# Side-chain replacements in a minibinder against a polymerase beta nucleotidyltransferase domain

The target is a polymerase beta nucleotidyltransferase domain-containing protein from Desulfobacteraceae, with the sequence: MTEDKKMIENLKKIFHELQHYFIFVYLFGSLARKDHTESSDLDIAVYVEENIKQDYFDIKSELYLQLSRALKINRIDIVVMNQCQNLMLLNNIITHGQLIYEKDQSARIEYEQKISHNAIDFKHQRKRVMGV

The starting design is an 86-residue minibinder: SNFYGLRQVMGKTVDEALLWLAERAGVNPRSFMNFTRRVLREVIAEGDNEELFQQLVWFVAREVGEEKKADVEAILRLIKEKLKKE

Modelled complex:
Amino acid sequence: MTEDKKMIENLKKIFHELQHYFIFVYLFGSLARKDHTESSDLDIAVYVEENIKQDYFDIKSELYLQLSRALKINRIDIVVMNQCQNLMLLNNIITHGQLIYEKDQSARIEYEQKISHNAIDFKHQRKRVMGV
Amino acid sequence: SNFYGLRQVMGKTVDEALLWLAERAGVNPRSFMNFTRRVLREVIAEGDNEELFQQLVWFVAREVGEEKKADVEAILRLIKEKLKKE
Repeated sequence: MTEDKKMIENLKKIFHELQHYFIFVYLFGSLARKDHTESSDLDIAVYVEENIKQDYFDIKSELYLQLSRALKINRIDIVVMNQCQNLMLLNNIITHGQLIYEKDQSARIEYEQKISHNAIDFKHQRKRVMGV
Repeated sequence: SNFYGLRQVMGKTVDEALLWLAERAGVNPRSFMNFTRRVLREVIAEGDNEELFQQLVWFVAREVGEEKKADVEAILRLIKEKLKKE
């Protein structure tokens, strides 16, 4: 039994208990890196329910405490995808991240298609290179 | 390299110091102040629970900037001590 597999099962359990907050969740980032010290982050990307009344900070901070307590780690990075402006980060998450929770597959696929499309449009900004 | 945070909050009330920190984090001040105060009071109630305190330090440092973690920790310790005197 690997520590990564046990941690992923714990994460799935936690997010099932928090299902009213999140539509889908990815694990991403550097935990699999061989050469890192204990400083490896747990990187989590969440997509929050569209009509949630709570401030995203309140959701993020409560999630952090629950994760940190349950997993006994402090180095946790939580990305709220709804408000993230970093298109390349988002594209990396949907392309290379591990889906660990999903309540609404259609919503997730629609989101992924939007991000992929926007990443392609961003790359088309390089048409000035062809025009120069 | 330090953002002079400790000197800026040394003479402040708990609320003033928390607000200053929320502004540096760039987050909703009311939500941040309520959360941070609540966690610090829990740290105190659990006998200066260092594990919980460090959880808070890491969270706030990610919001403010990880390179400022030492300053964030010092500020949060000052606020914790001020809370004990309330």

The site centres on a target helix bearing Phe57, Ser61, Tyr64 and Leu65, with polar and charged residues around it and a neighbouring loop containing Asn74 and Arg75. The binder faces it mainly with helices 3 and 4. All structures and effects on binding are computational predictions, not measurements. Each variant is made from, and compared with, the best design so far, called the baseline.

## Phe59 to Leu

When Phe59 to Leu is introduced in helix 4, predicted binding declines. Leucine reaches the same target residues, Phe57, Ser61 and Tyr64, but binder Gln55 loses its backbone hydrogen bond to Tyr64. A broad ring probably fills this aromatic patch better, and Phe59 stays.

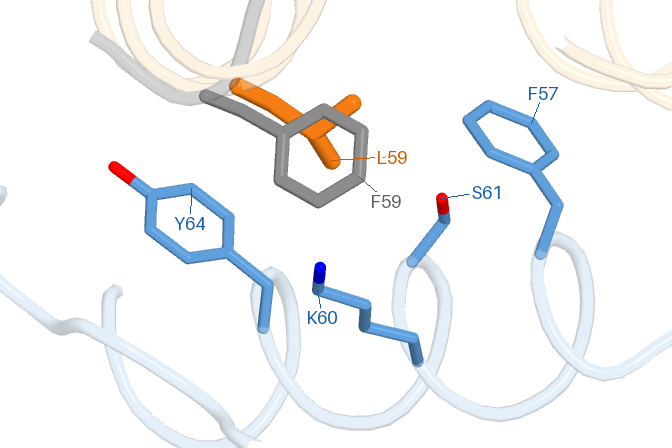
Phe59 to Leu beside target Phe57, Ser61 and Tyr64, with the old side chain gray, the new one orange and target residues blue. The close-ups each come from a single predicted structure, whose polar contacts are dashed; the text follows the consensus of the predictions, so the two can differ.

## Lys85 to Glu

With Lys85 to Glu, the binder is expected to bind about as well as before. Neither residue makes lasting contact with the target from this position in helix 5, and the charge reversal is not kept.

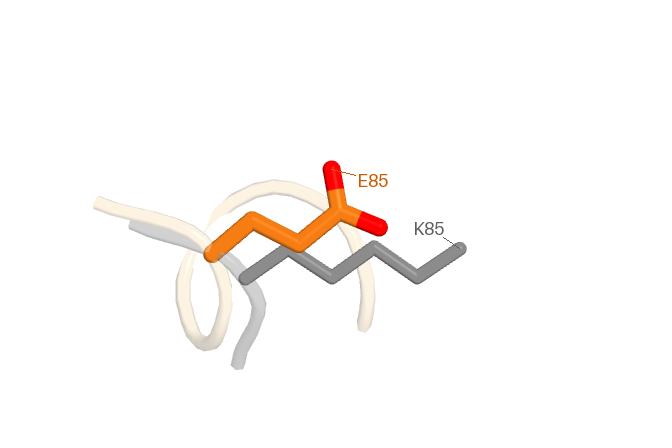
Lys85 to Glu, with no target residue near enough to draw.

## Glu51 to Phe

In the Glu51 to Phe variant, predicted recognition of the target improves. The helix 4 glutamate only grazes target Lys72, whereas the ring lies against both Lys72 and Asn74, plausibly covering the nonpolar parts of that loop. Binder Gln55 also gains a hydrogen bond to target Arg69. This variant becomes the baseline.

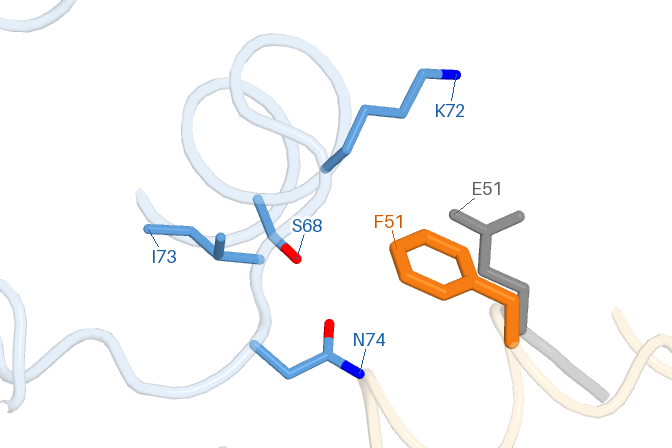
Glu51 to Phe near target Lys72, Ile73 and Asn74.

## Gln55 to Ala

Gln55 to Ala is predicted to favor complex formation. This helix 4 position gives up hydrogen bonds to target Ser68 and Arg69 and contact with Leu65, yet retains its packing and backbone hydrogen bond with Tyr64. Binder Phe51 now reaches target Ile73, suggesting that a small residue lets the helix settle more comfortably. Ala55 is carried forward.

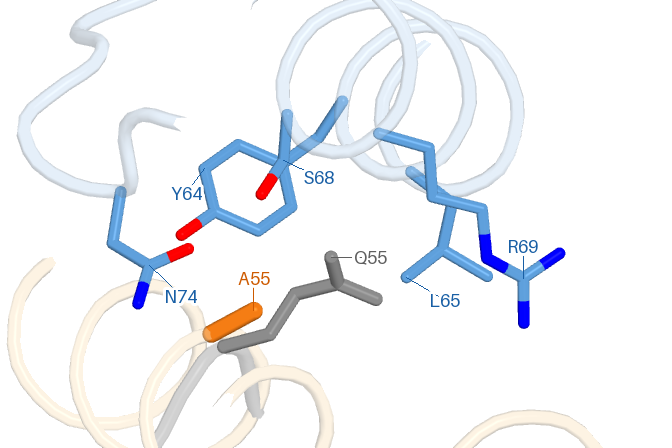
Gln55 to Ala beside target Tyr64, Ser68 and Arg69.

## Ala55 to Arg

Replacing Ala55 with Arg gives far looser modelled binding. Arginine adds contacts with target Leu65, Ser68 and Asn74, hydrogen bonding to the latter two, but binder Phe51 loses Lys72 and Ile73. The long side chain appears to crowd the interface, and alanine stays.

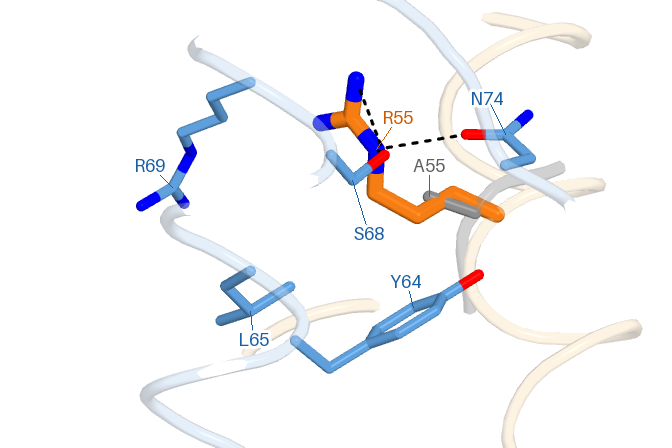
Ala55 to Arg among target Tyr64, Leu65, Ser68 and Asn74.

## Phe35 to Val

For Phe35 to Val, in helix 3, the prediction is an impaired binder. Phenylalanine spans target Phe57, Ser61 and Leu65, while valine falls short of Leu65. The salt bridge from binder Arg38 to target Glu62 also disappears. Reach seems to matter here, and Phe35 is retained.

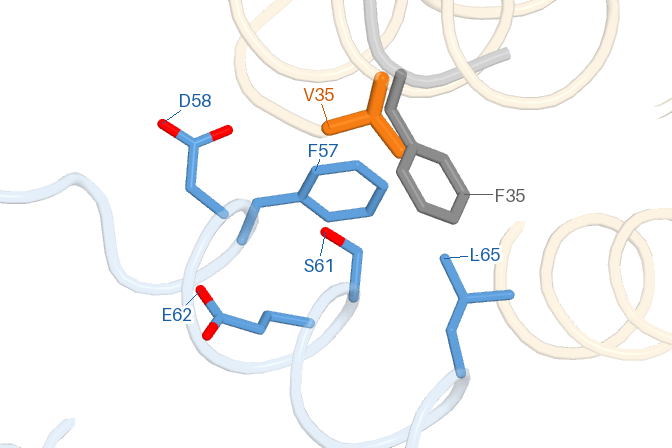
Phe35 to Val facing target Phe57, Ser61 and Leu65.

## Leu52 to Glu

When Leu52 to Glu is introduced, predicted binding holds steady. The helix 4 leucine merely brushes target Leu65 and Arg69, and glutamate forms a salt bridge with Arg69. An exposed ion pair may barely repay the cost of shedding water. The baseline is unchanged.

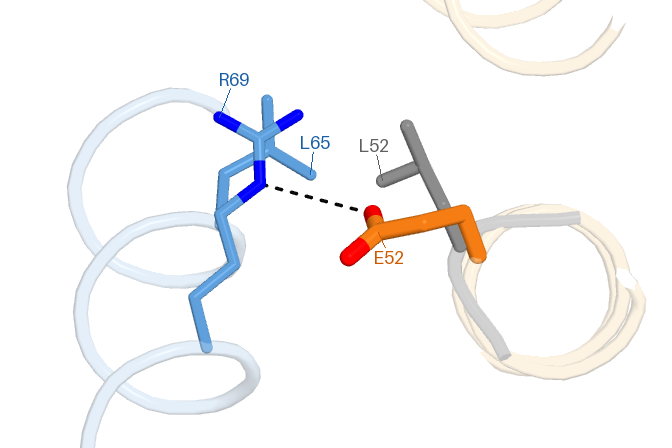
Leu52 to Glu near target Leu65 and Arg69.

## Glu46 to Lys

As for Glu46 to Lys, the binder is expected to perform much as before. The helix 3 glutamate has only marginal contact with target Arg69, and lysine has no persistent partner, so this position appears peripheral. Glu46 remains.

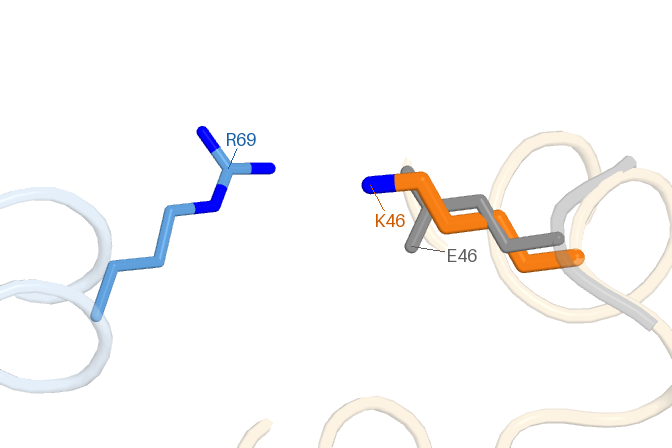
Glu46 to Lys near target Arg69.

## Leu52 to Asp, Trp58 to Tyr and Lys69 to Glu

With Leu52 to Asp, Trp58 to Tyr and Lys69 to Glu together, predicted recognition surpasses the baseline. Asp52 pairs with target Arg69. In helix 4, Tyr58 keeps the tryptophan's contacts with target Asn74 and Arg75, adds Tyr64, and hydrogen bonds to Asp77. In helix 5, Glu69 forms a salt bridge with target Arg75, where lysine had no steady partner.

Some contacts are lost, including the salt bridge from binder Arg62 to target Asp41. Better polar complementarity may outweigh these losses, but no single replacement can be credited. All three enter the baseline.

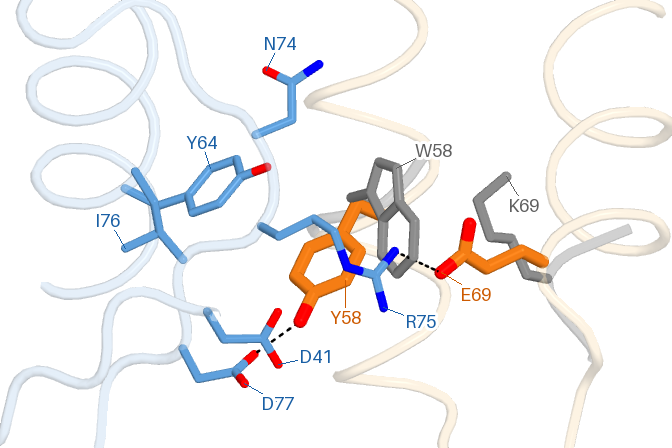
Trp58 to Tyr and Lys69 to Glu around target Tyr64, Asn74, Arg75 and Asp77.

## Phe32 to Val, Arg38 to Lys and Tyr58 to Ser

Combining Phe32 to Val, Arg38 to Lys and Tyr58 to Ser is predicted to disfavor the complex. In helix 3, Val32 still touches target Phe57 and Lys38 still pairs with Glu62. Ser58, however, loses the tyrosine's packing and its hydrogen bond to target Asp77, and binder Arg62 and Glu69 lose their salt bridges to Asp77 and Arg75. The missing tyrosine is a plausible cause, though it is not isolated. None of the three is kept.

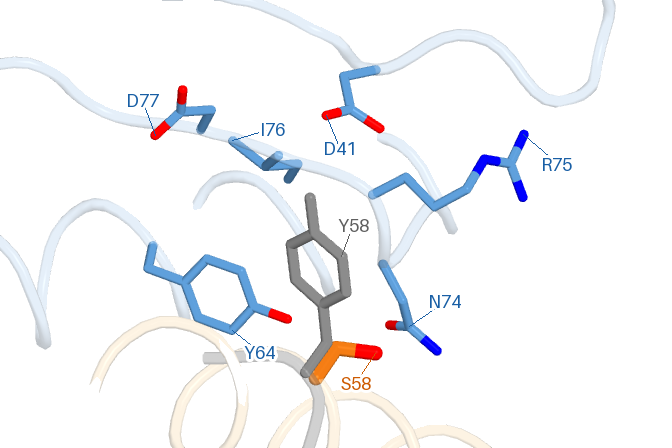
Tyr58 to Ser opposite target Tyr64, Asn74, Arg75 and Asp77.

## Val39 to Leu, Gln54 to Lys and Ala55 to Leu

The variant carrying Val39 to Leu, Gln54 to Lys and Ala55 to Leu binds more loosely in the model. Leu39, in helix 3, makes fuller contact with target Leu65, while position 54, in helix 4, still only skims Asn74. Leu55 extends to target Leu65 and Ser68, but both it and binder Phe51 lose Asn74. Crowding at position 55 would agree with the arginine result, although the other replacements may contribute. The baseline stands.

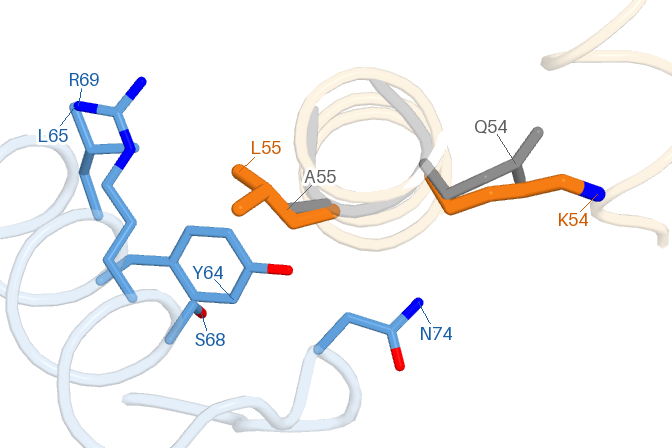
Ala55 to Leu and Gln54 to Lys near target Tyr64, Leu65, Ser68 and Asn74.

## Ala55 to Gln

Returning Ala55 to Gln yields a binder predicted to be weaker. Glutamine regains its hydrogen bond to target Ser68, while binder Asp52 loses its salt bridge to Arg69. Alanine thus outperforms glutamine in two backgrounds, which suggests that compactness is worth more here than a hydrogen bond. Ala55 stays.

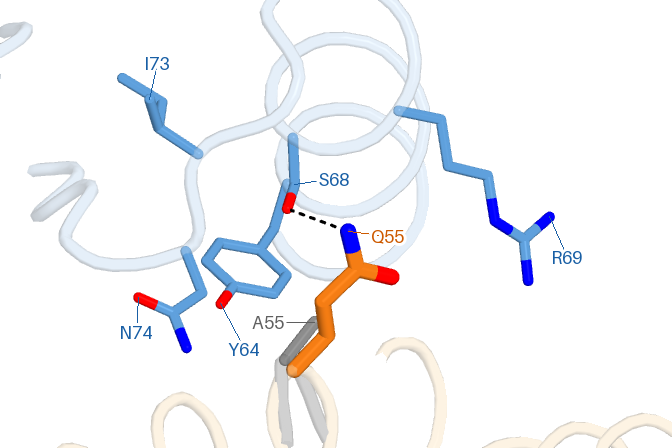
Ala55 to Gln beside target Tyr64, Ser68 and Asn74.

## Phe32 to Asp

When Phe32 to Asp is introduced, predicted binding falls sharply. Phenylalanine rests against target Phe57, but with aspartate the binder cannot be placed reliably, so its new contacts are unknown. Burying a charge against an aromatic ring is probably costly, and the binder's own packing may also suffer. Phe32 is retained.

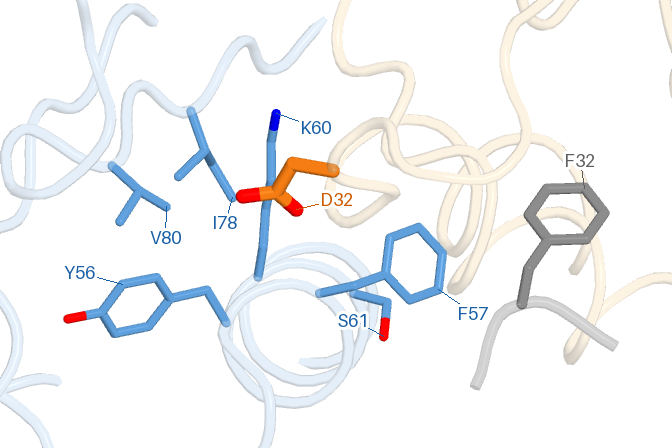
Phe32 to Asp, laid onto the earlier design's pose, near target Tyr56, Phe57 and Ser61.

## Phe51 to Ala

With Phe51 to Ala, the binder is expected to bind about equally well. The ring's contacts with target Ser68, Lys72 and Ile73 vanish, as does the backbone hydrogen bond to Asn74, which alanine scarcely touches. The contacts do not explain this tolerance. The earlier gain may owe something to removing glutamate, or later replacements may have made the ring dispensable. The baseline keeps Phe51.

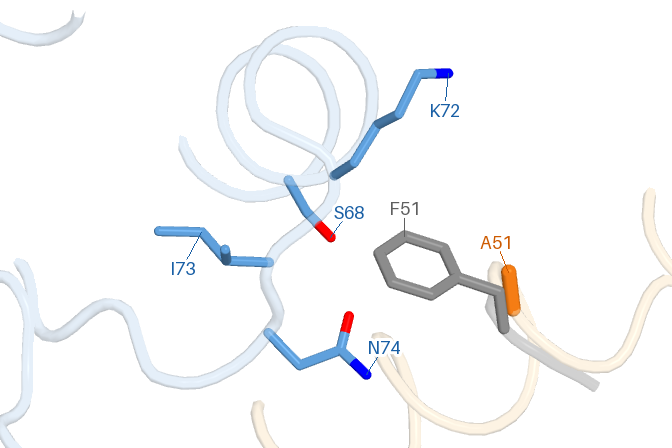
Phe51 to Ala beside target Ser68, Lys72, Ile73 and Asn74.

## Arg62 to Lys

In the Arg62 to Lys variant, predicted recognition matches the baseline. Both side chains form a salt bridge from helix 4 to target Asp77, so either positive residue appears to serve. Arginine remains.

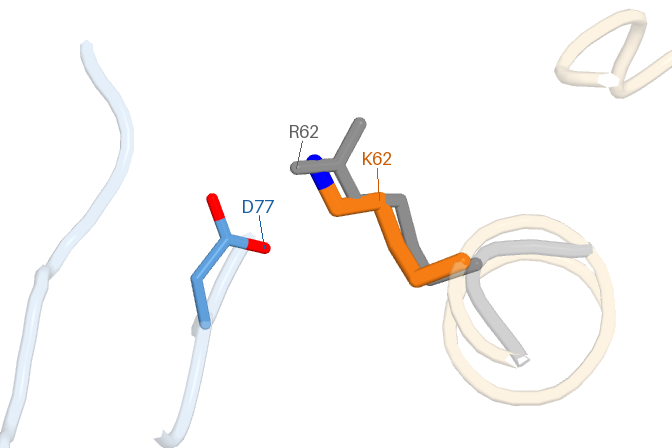
Arg62 to Lys opposite target Asp77.

## Asp52 to Ser

Asp52 to Ser is predicted to leave complex formation essentially unaffected. The salt bridge to target Arg69 disappears, while binder Phe35, Val39 and Tyr58 gain contacts with target Phe57, Leu65 and Ile76, respectively. Either these compensate or the bridge contributes little. Serine is not adopted.

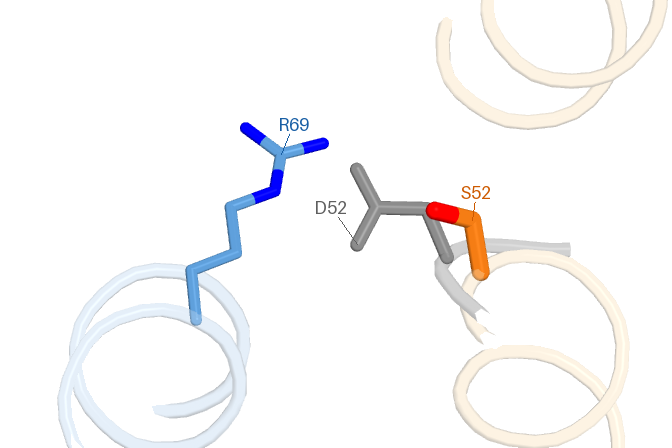
Asp52 to Ser near target Arg69.

## Asp52 to Glu

With Asp52 to Glu, modelled binding is about as tight as the baseline's. Glutamate keeps the salt bridge and packs along target Arg69, and the same neighbouring contacts appear as with serine. Having both the bridge and those contacts brings no clear gain, suggesting a permissive position. Asp52 stays.

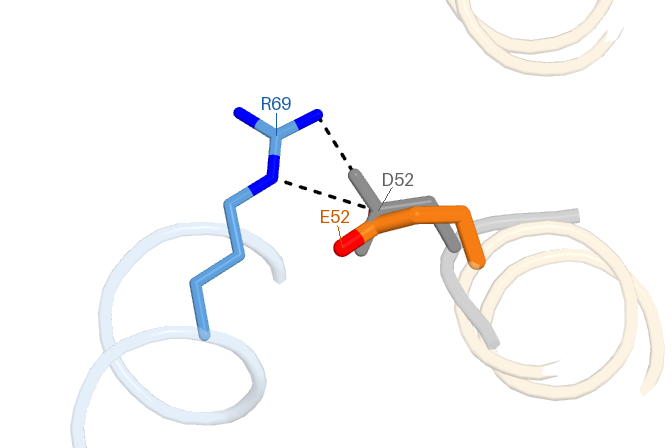
Asp52 to Glu near target Arg69.

## The best design

The best design carries Glu51 to Phe, Leu52 to Asp, Gln55 to Ala, Trp58 to Tyr and Lys69 to Glu. Its interface is modelled with confidence, and it is predicted to bind far better than the starting design.

Its sequence is: SNFYGLRQVMGKTVDEALLWLAERAGVNPRSFMNFTRRVLREVIAEGDNEFDFQALVYFVAREVGEEKEADVEAILRLIKEKLKKE

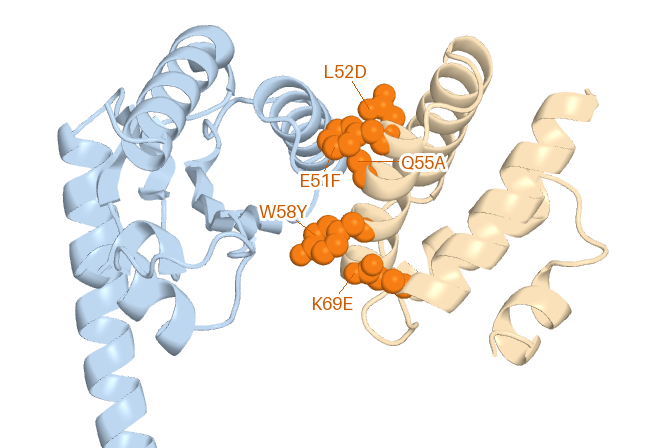
The final complex, with the target pale blue, the binder pale orange and side chains that differ from the start as orange spheres.

## What the target wants from a binder

The predictions favor a nonpolar core over target Phe57, Ser61, Tyr64 and Leu65, supplied by phenylalanines at binder positions 32, 35 and 59. They favor a small residue at binder position 55, with alanine against target Tyr64.

Around this core, the preferred design places Tyr58 against the target's Asn74 and Arg75, with a hydrogen bond to Asp77, and Glu69 opposite Arg75, although these are tested only in combination. Binder position 62 accepts arginine or lysine opposite target Asp77. At position 51, phenylalanine is favored over glutamate, but alanine serves about equally in the best design. Positions 46, 52 and 85 tolerate the replacements tried.

The predictions argue against aspartate at position 32, smaller side chains at 35 and 59, and larger ones at 55, especially arginine, even when they add hydrogen bonds.